Biochemist: The target is hydrogenase maturation factor HypA from a Planctomycetota bacterium.

Target sequence: MHEFSICRALVDAIVAEMKRVEAPRPFRLVEARVVVGSMRRIVPDILQTAYKIMTKDTPAAGSSLRIIKAPTIVKCGKCGWTGEIEDVFFRCRNCGDTAVELTGGMELYLDNLKIESDEQS

Starting nanobody, numbered sequentially: DVQLQASGGGSVQAGGSLRLSCVASQNIYSLVWIGWYRQVPGSQRERVALIQFDKPYYAGSVEGRFTISRDNAKNSIYLQMNNLKPEDSAVYYCRARRGGNYWGQGTQVTVSS

Structure prediction before any mutation:
Amino acid sequence: MHEFSICRALVDAIVAEMKRVEAPRPFRLVEARVVVGSMRRIVPDILQTAYKIMTKDTPAAGSSLRIIKAPTIVKCGKCGWTGEIEDVFFRCRNCGDTAVELTGGMELYLDNLKIESDEQS
Amino acid sequence: DVQLQASGGGSVQAGGSLRLSCVASQNIYSLVWIGWYRQVPGSQRERVALIQFDKPYYAGSVEGRFTISRDNAKNSIYLQMNNLKPEDSAVYYCRARRGGNYWGQGTQVTVSS
């Protein structure tokens, strides 16, 4: 599954970042914020389901996933226009030409981790 | 589910040493943290030592005397307790954190004057 492959990569990155956290007290992960480009064509509900399954037996268990979609950005080869387009209509909004180069929309990265102290008695 | 089995308790004279062991049923790297709590009758369980990834955390009353460590190949953690005092007498529990909390059965430590 496309979403499950993406989720495996994200969970690995999240755990790696948790290991780098310098904290004065033990902590837990509350939320991971990830940026996903619109051209990745993910189904958010499927990615959320994959996250719950794939974090279950990891240090990220019990945390939530916040998905931020990044827009599709193109540069027109004909007129030089740069801007946001809709995912399904891959053409310049200034001149209508289809010779456009994707310059945004394929992002996949961990943006932020929200942590809190976890010293429950 | 994480199952934990603690062992190594016993009776010693003040100033003596004991080593507690806790074996986890799951890979320790999958845990948020793991460690030791202790309880005297009539009191709340109190934190003794935790390890999160490679960083240990100690209660002030045991710092310098107790050392927590782990052996990932054996899915185990240890508590080396040196220079024991009568106030260290308690039932010691292993505790693991992953989403929820998991407790092992206690092991009695008794330190006599």

Structural biologist: All structures and binding effects here are model predictions, so experiments could show something different.

Biochemist: What's the binding verdict on Phe53Tyr?

Structural biologist: Unfavorable: predicted binding is far weaker. In the parent, CDR2's Phe53 rests against the target's Met18, Lys19 and Pro59, whereas the variant has no reliable placement. That largely nonpolar patch may leave the added hydroxyl without room or a partner.

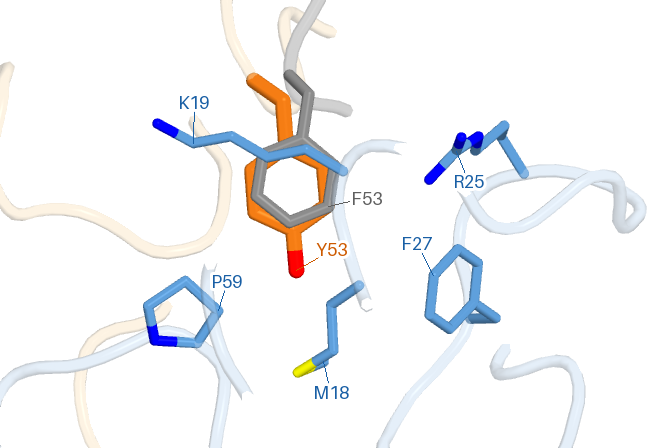
Phe53Tyr near target Met18, Lys19 and Pro59, with the old side chain gray, the new one orange and target residues blue. Only one of the repeated predictions is pictured each time, with dashes for its possible hydrogen bonds; only those that persist from model to model count as bonds in the text.

Biochemist: How does Ser30Gly/Arg98Pro alter recognition of the target?

Structural biologist: Predicted recognition worsens sharply, with no dependable bound arrangement. Ser30 in CDR1 only grazes the target, but Arg98 in CDR3 touches target Thr58 and forms a salt bridge with Asp57. Proline cannot supply that charge, though either substitution could be responsible.

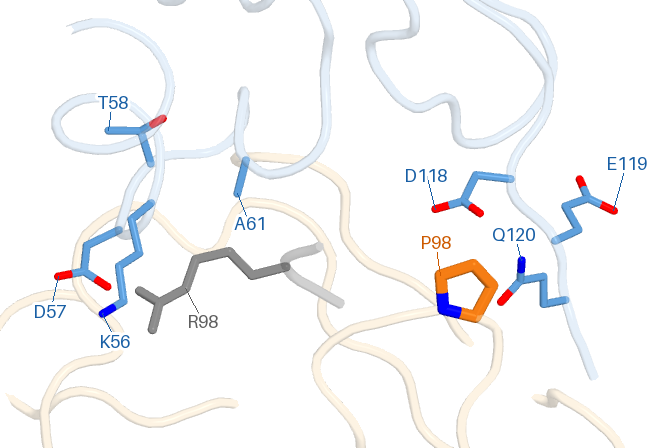
Arg98Pro, overlaid on the parent's pose, near target Asp57 and Thr58.

Biochemist: Briefly, how does Leu50Tyr/Arg98Phe change binding?

Structural biologist: It severely erodes predicted binding, leaving the docking uncertain. CDR2's Leu50, which lies against target Pro26, becomes bulkier, while the charge facing target Asp57 disappears. Their effects can't be separated.

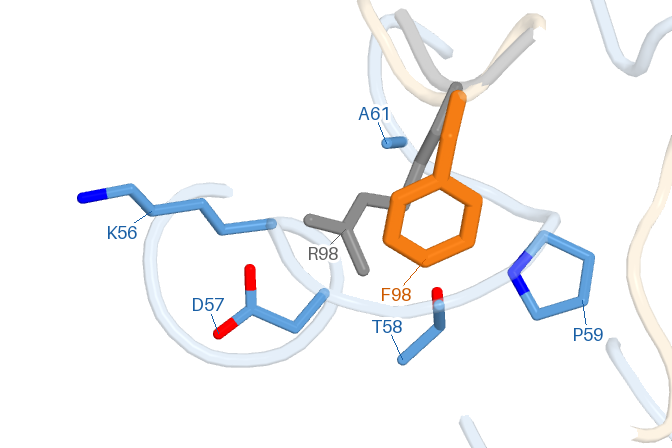
Arg98Phe, overlaid on the parent's pose, near target Asp57, Thr58 and Pro59.

Biochemist: Is Ser30Val harmful or helpful to the complex?

Structural biologist: Very harmful in the model, which finds no convincing pose. Serine's faint contact with target Asp57, Thr58 and Pro59 doesn't explain so large a loss.

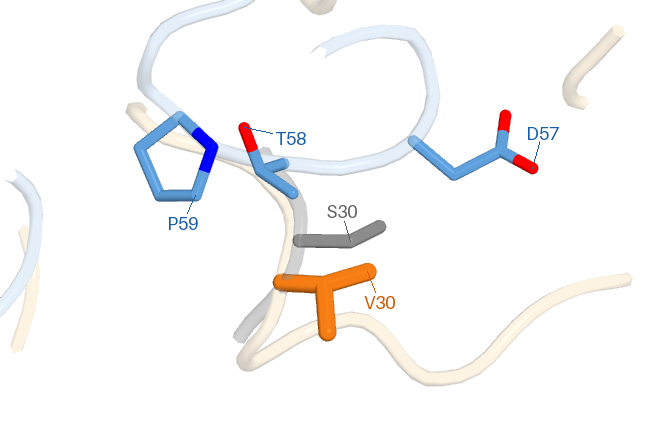
Ser30Val, overlaid on the parent's pose, beside target Asp57, Thr58 and Pro59.

Biochemist: What's the verdict on Leu50Trp?

Structural biologist: Unfavorable: much weaker predicted binding, without a trustworthy pose. Both aromatic replacements at this position accompany large losses, suggesting limited room where leucine meets target Pro26.

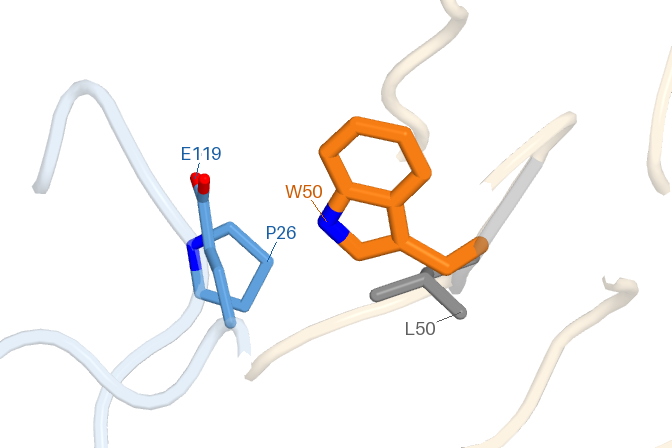
Leu50Trp, overlaid on the parent's pose, near target Pro26 and Glu119.

Biochemist: How does Val32Met affect recognition?

Structural biologist: Predicted recognition improves, making this the new parent. In CDR1, valine touches target Arg28 and Pro59; methionine keeps Arg28 and reaches Met18 instead of Pro59. Its longer, flexible side chain probably fits this surface better, even though binder Trp33 loses its hydrogen bond to the target's Asp118 backbone.

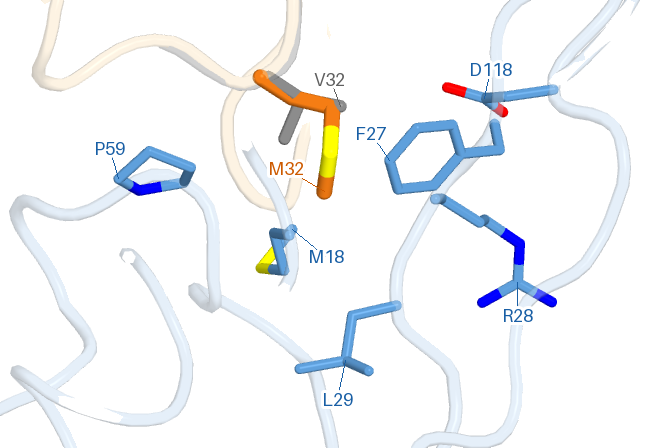
Val32Met among target Met18, Arg28 and Pro59.

Biochemist: What does Ser30Tyr do to binding?

Structural biologist: It greatly erodes predicted binding. Tyrosine merely brushes target Asp57 through Pro59, as serine does. Elsewhere, despite some new contacts, binder Tyr57 loses its hydrogen bond to the target's Ala23 backbone and its contact with Pro24 and Pro26. The substitution may shift how the binder sits.

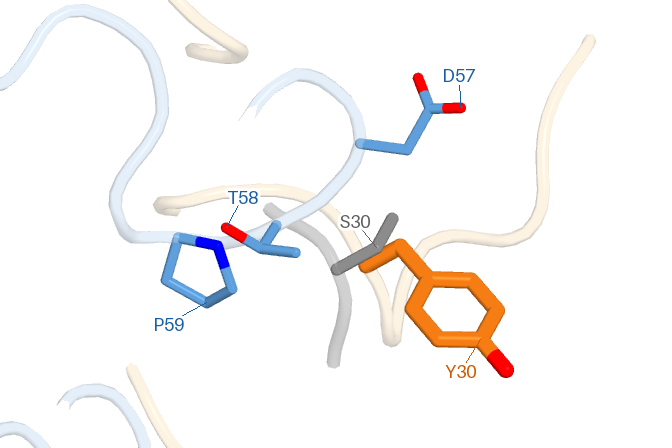
Ser30Tyr beside target Asp57, Thr58 and Pro59.

Biochemist: Does Tyr29Ser/Gly99Asn harm or help the complex?

Structural biologist: It is predicted to help, and both substitutions join Met32 in the parent. Position 29 in CDR1 skims target Pro59 before and after, while CDR3's Asn99 adds a light touch on target Gly62 to that on Ala61. Binder Trp33, Phe53 and Arg97 gain contact with target Ser121, Phe27 and Gln120 respectively, though Arg97 and Arg98 shed some packing. The benefit looks indirect, and neither substitution can be credited alone.

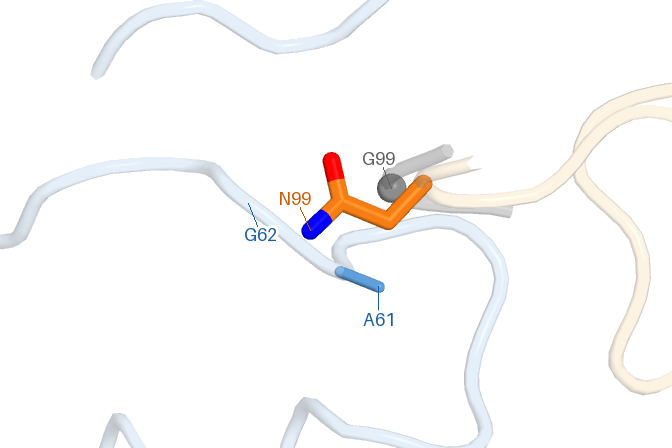
Gly99Asn beside target Ala61 and Gly62.

Biochemist: What's the verdict on Met32Ser/Arg98Gly?

Structural biologist: Unfavorable: predicted binding falls steeply. Ser32 trades methionine's contact with target Arg28 for a hydrogen bond to the Phe27 backbone. Gly98 makes no lasting contact, giving up target Ala61 and the Asp57 salt bridge. The new bond apparently cannot make up for those losses.

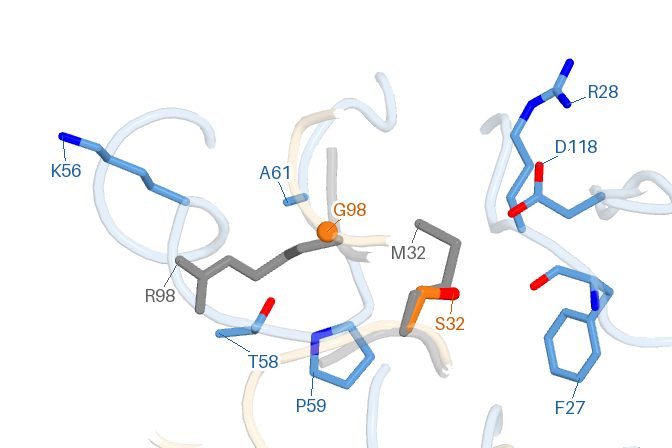
Met32Ser/Arg98Gly near target Phe27, Arg28 and Ala61.

Biochemist: How does Leu31Ile/Tyr57Trp alter recognition?

Structural biologist: Predicted recognition is far worse, with no credible placement. CDR1's Leu31 hardly meets target Pro59, but CDR2's Tyr57 lies along target Pro24, Arg25 and Pro26 and hydrogen-bonds to the Ala23 backbone. Tryptophan may fit that loop poorly, although isoleucine could contribute too.

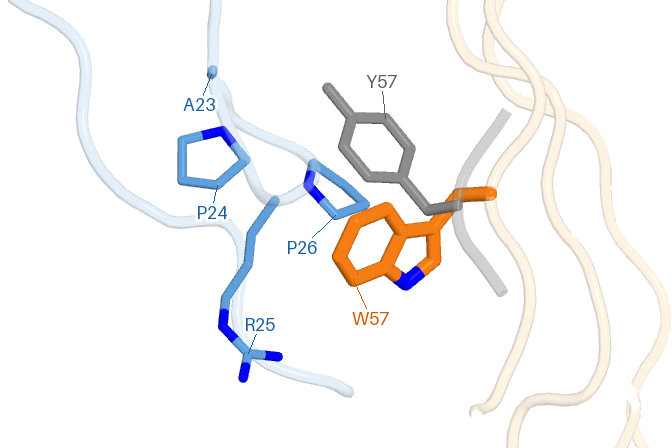
Tyr57Trp beside the target loop from Ala23 to Pro26.

Biochemist: How does Tyr57Ile/Arg98Tyr change binding?

Structural biologist: It erodes predicted binding heavily. Ile57 keeps target Arg25 and Pro26 but loses Pro24 and the Ala23 bond, and Tyr98 finds no stable partner in place of target Asp57. New salt bridges from binder Arg47 and Lys55 to target Glu119 and Glu22 don't appear to compensate.

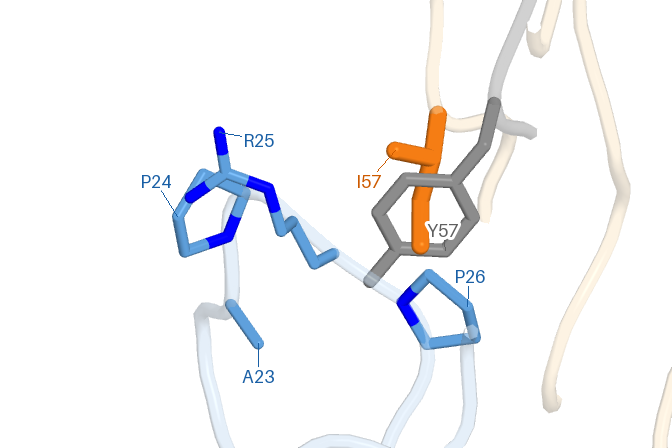
Tyr57Ile beside target Ala23, Pro24, Arg25 and Pro26.

Biochemist: Is Tyr57Leu harmful or helpful?

Structural biologist: Very harmful, the model predicts. Leucine also retains target Arg25 and Pro26 while losing Pro24 and the Ala23 bond. This round isolates the position, suggesting that hydrophobicity alone is insufficient: tyrosine offers a flat ring for the prolines and a hydroxyl for the backbone.

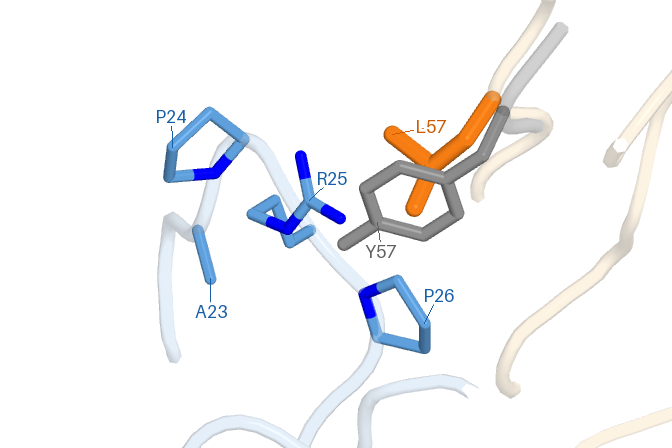
Tyr57Leu against the target's Ala23 to Pro26 loop.

Biochemist: What's the binding verdict on Trp33Tyr/Tyr57Glu?

Structural biologist: Unfavorable: far weaker predicted binding and no reliable pose. In the parent, CDR1's Trp33 touches target Pro26 and Ser121 and hydrogen-bonds to Asp118. Tyrosine may not span those partners, and glutamate removes the ring at 57, so the blame can't be assigned.

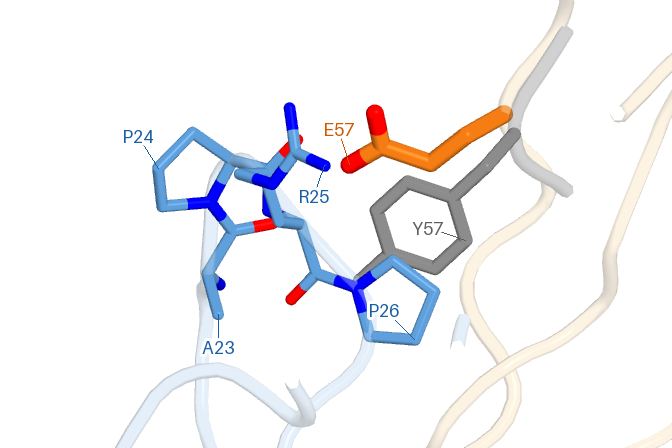
Tyr57Glu, overlaid on the parent's pose, near target Ala23 through Pro26.

Biochemist: How does Met32His change recognition?

Structural biologist: It worsens markedly in the prediction. Histidine contacts target Pro59 rather than Arg28, and both the binder's Trp33 hydrogen bond to Asp118 and its Arg98 salt bridge to Asp57 disappear. A rigid, polar ring seems to suit this spot less than a flexible, nonpolar chain.

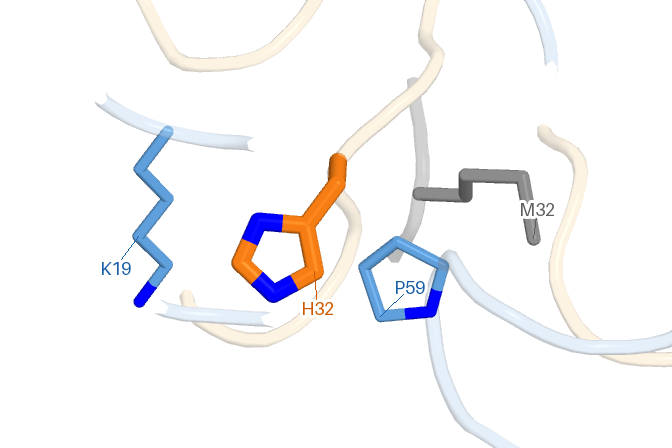
Met32His near target Lys19 and Pro59, with the parent overlaid on the new pose.

Biochemist: What does Arg97Lys do to binding?

Structural biologist: It erodes predicted binding drastically, leaving the pose unresolved. CDR3's Arg97 forms a salt bridge with target Asp118 and leans on Gln120. Lysine keeps the charge, so arginine's reach and flat guanidinium group probably matter.

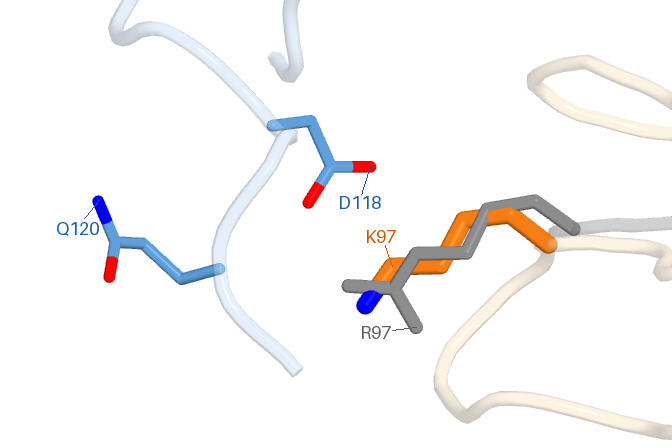
Arg97Lys near target Asp118 and Gln120.

Biochemist: Does Phe53Leu/Tyr57Glu harm or help?

Structural biologist: It is predicted to harm. Leu53 preserves phenylalanine's contacts with target Met18, Lys19, Phe27 and Pro59, but Glu57 holds only Arg25, losing the prolines and the Ala23 bond. That points toward position 57 without clearing leucine.

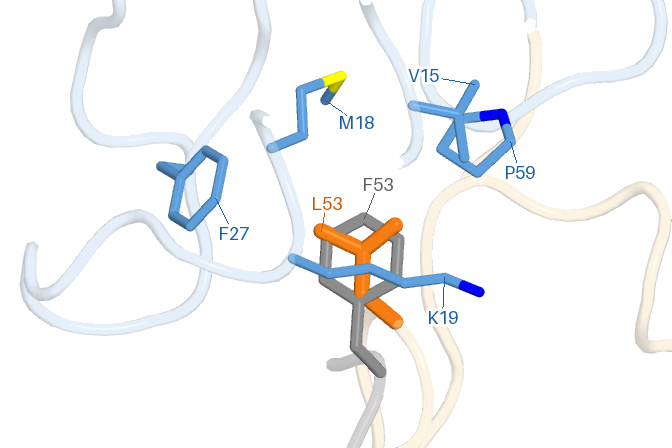
Phe53Leu among target Met18, Lys19, Phe27 and Pro59.

Biochemist: What's the verdict on Tyr57Val/Arg98Ser?

Structural biologist: Unfavorable: weaker predicted binding. Val57 keeps only target Pro26, and Ser98 loses the Asp57 salt bridge without finding another partner. The contacts don't explain why this costs less than Tyr57Leu alone.

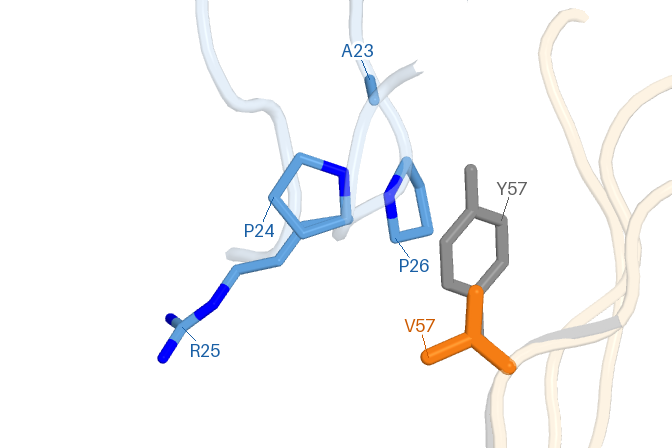
Tyr57Val beside target Ala23, Pro24, Arg25 and Pro26.

Biochemist: Which design comes out best overall?

Structural biologist: The one carrying Tyr29Ser/Val32Met/Gly99Asn. It is predicted to bind far better than the starting nanobody, with moderate confidence in its interface.

Its sequence is: DVQLQASGGGSVQAGGSLRLSCVASQNISSLMWIGWYRQVPGSQRERVALIQFDKPYYAGSVEGRFTISRDNAKNSIYLQMNNLKPEDSAVYYCRARRNGNYWGQGTQVTVSS

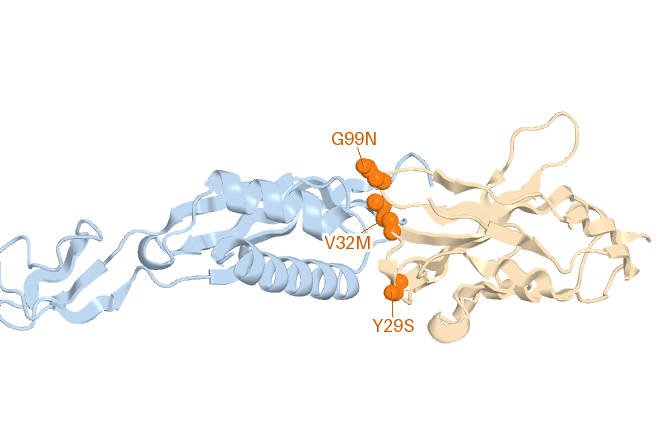
The final complex, with the target pale blue, the binder pale orange and the Tyr29Ser/Val32Met/Gly99Asn side chains as orange spheres.

Biochemist: What does this target want from a binder?

Structural biologist: The predictions favor nonpolar contact supported by well-placed polar groups. In CDR2, that means tyrosine at 57 along the target's Ala23 to Pro26 loop and phenylalanine at 53 against Met18, Lys19, Phe27 and Pro59. In CDR1, they favor flexible methionine at 32 beside target Arg28, with Trp33 retained to reach Pro26 and Asp118. In CDR3, arginines at 97 and 98 pair with target Asp118 and Asp57, although Trp33 and Arg98 are never changed alone. Binder Gln52, Lys55 and Arg95 add hydrogen bonds to the target backbone, and Ser29 with Asn99 is favored as a pair.

The predictions argue against aromatic bulk at binder position 50, a hydroxyl on the ring at 53, histidine at 32, lysine at 97 and giving up tyrosine at 57. They also favor leaving Ser30 alone, however peripheral it looks.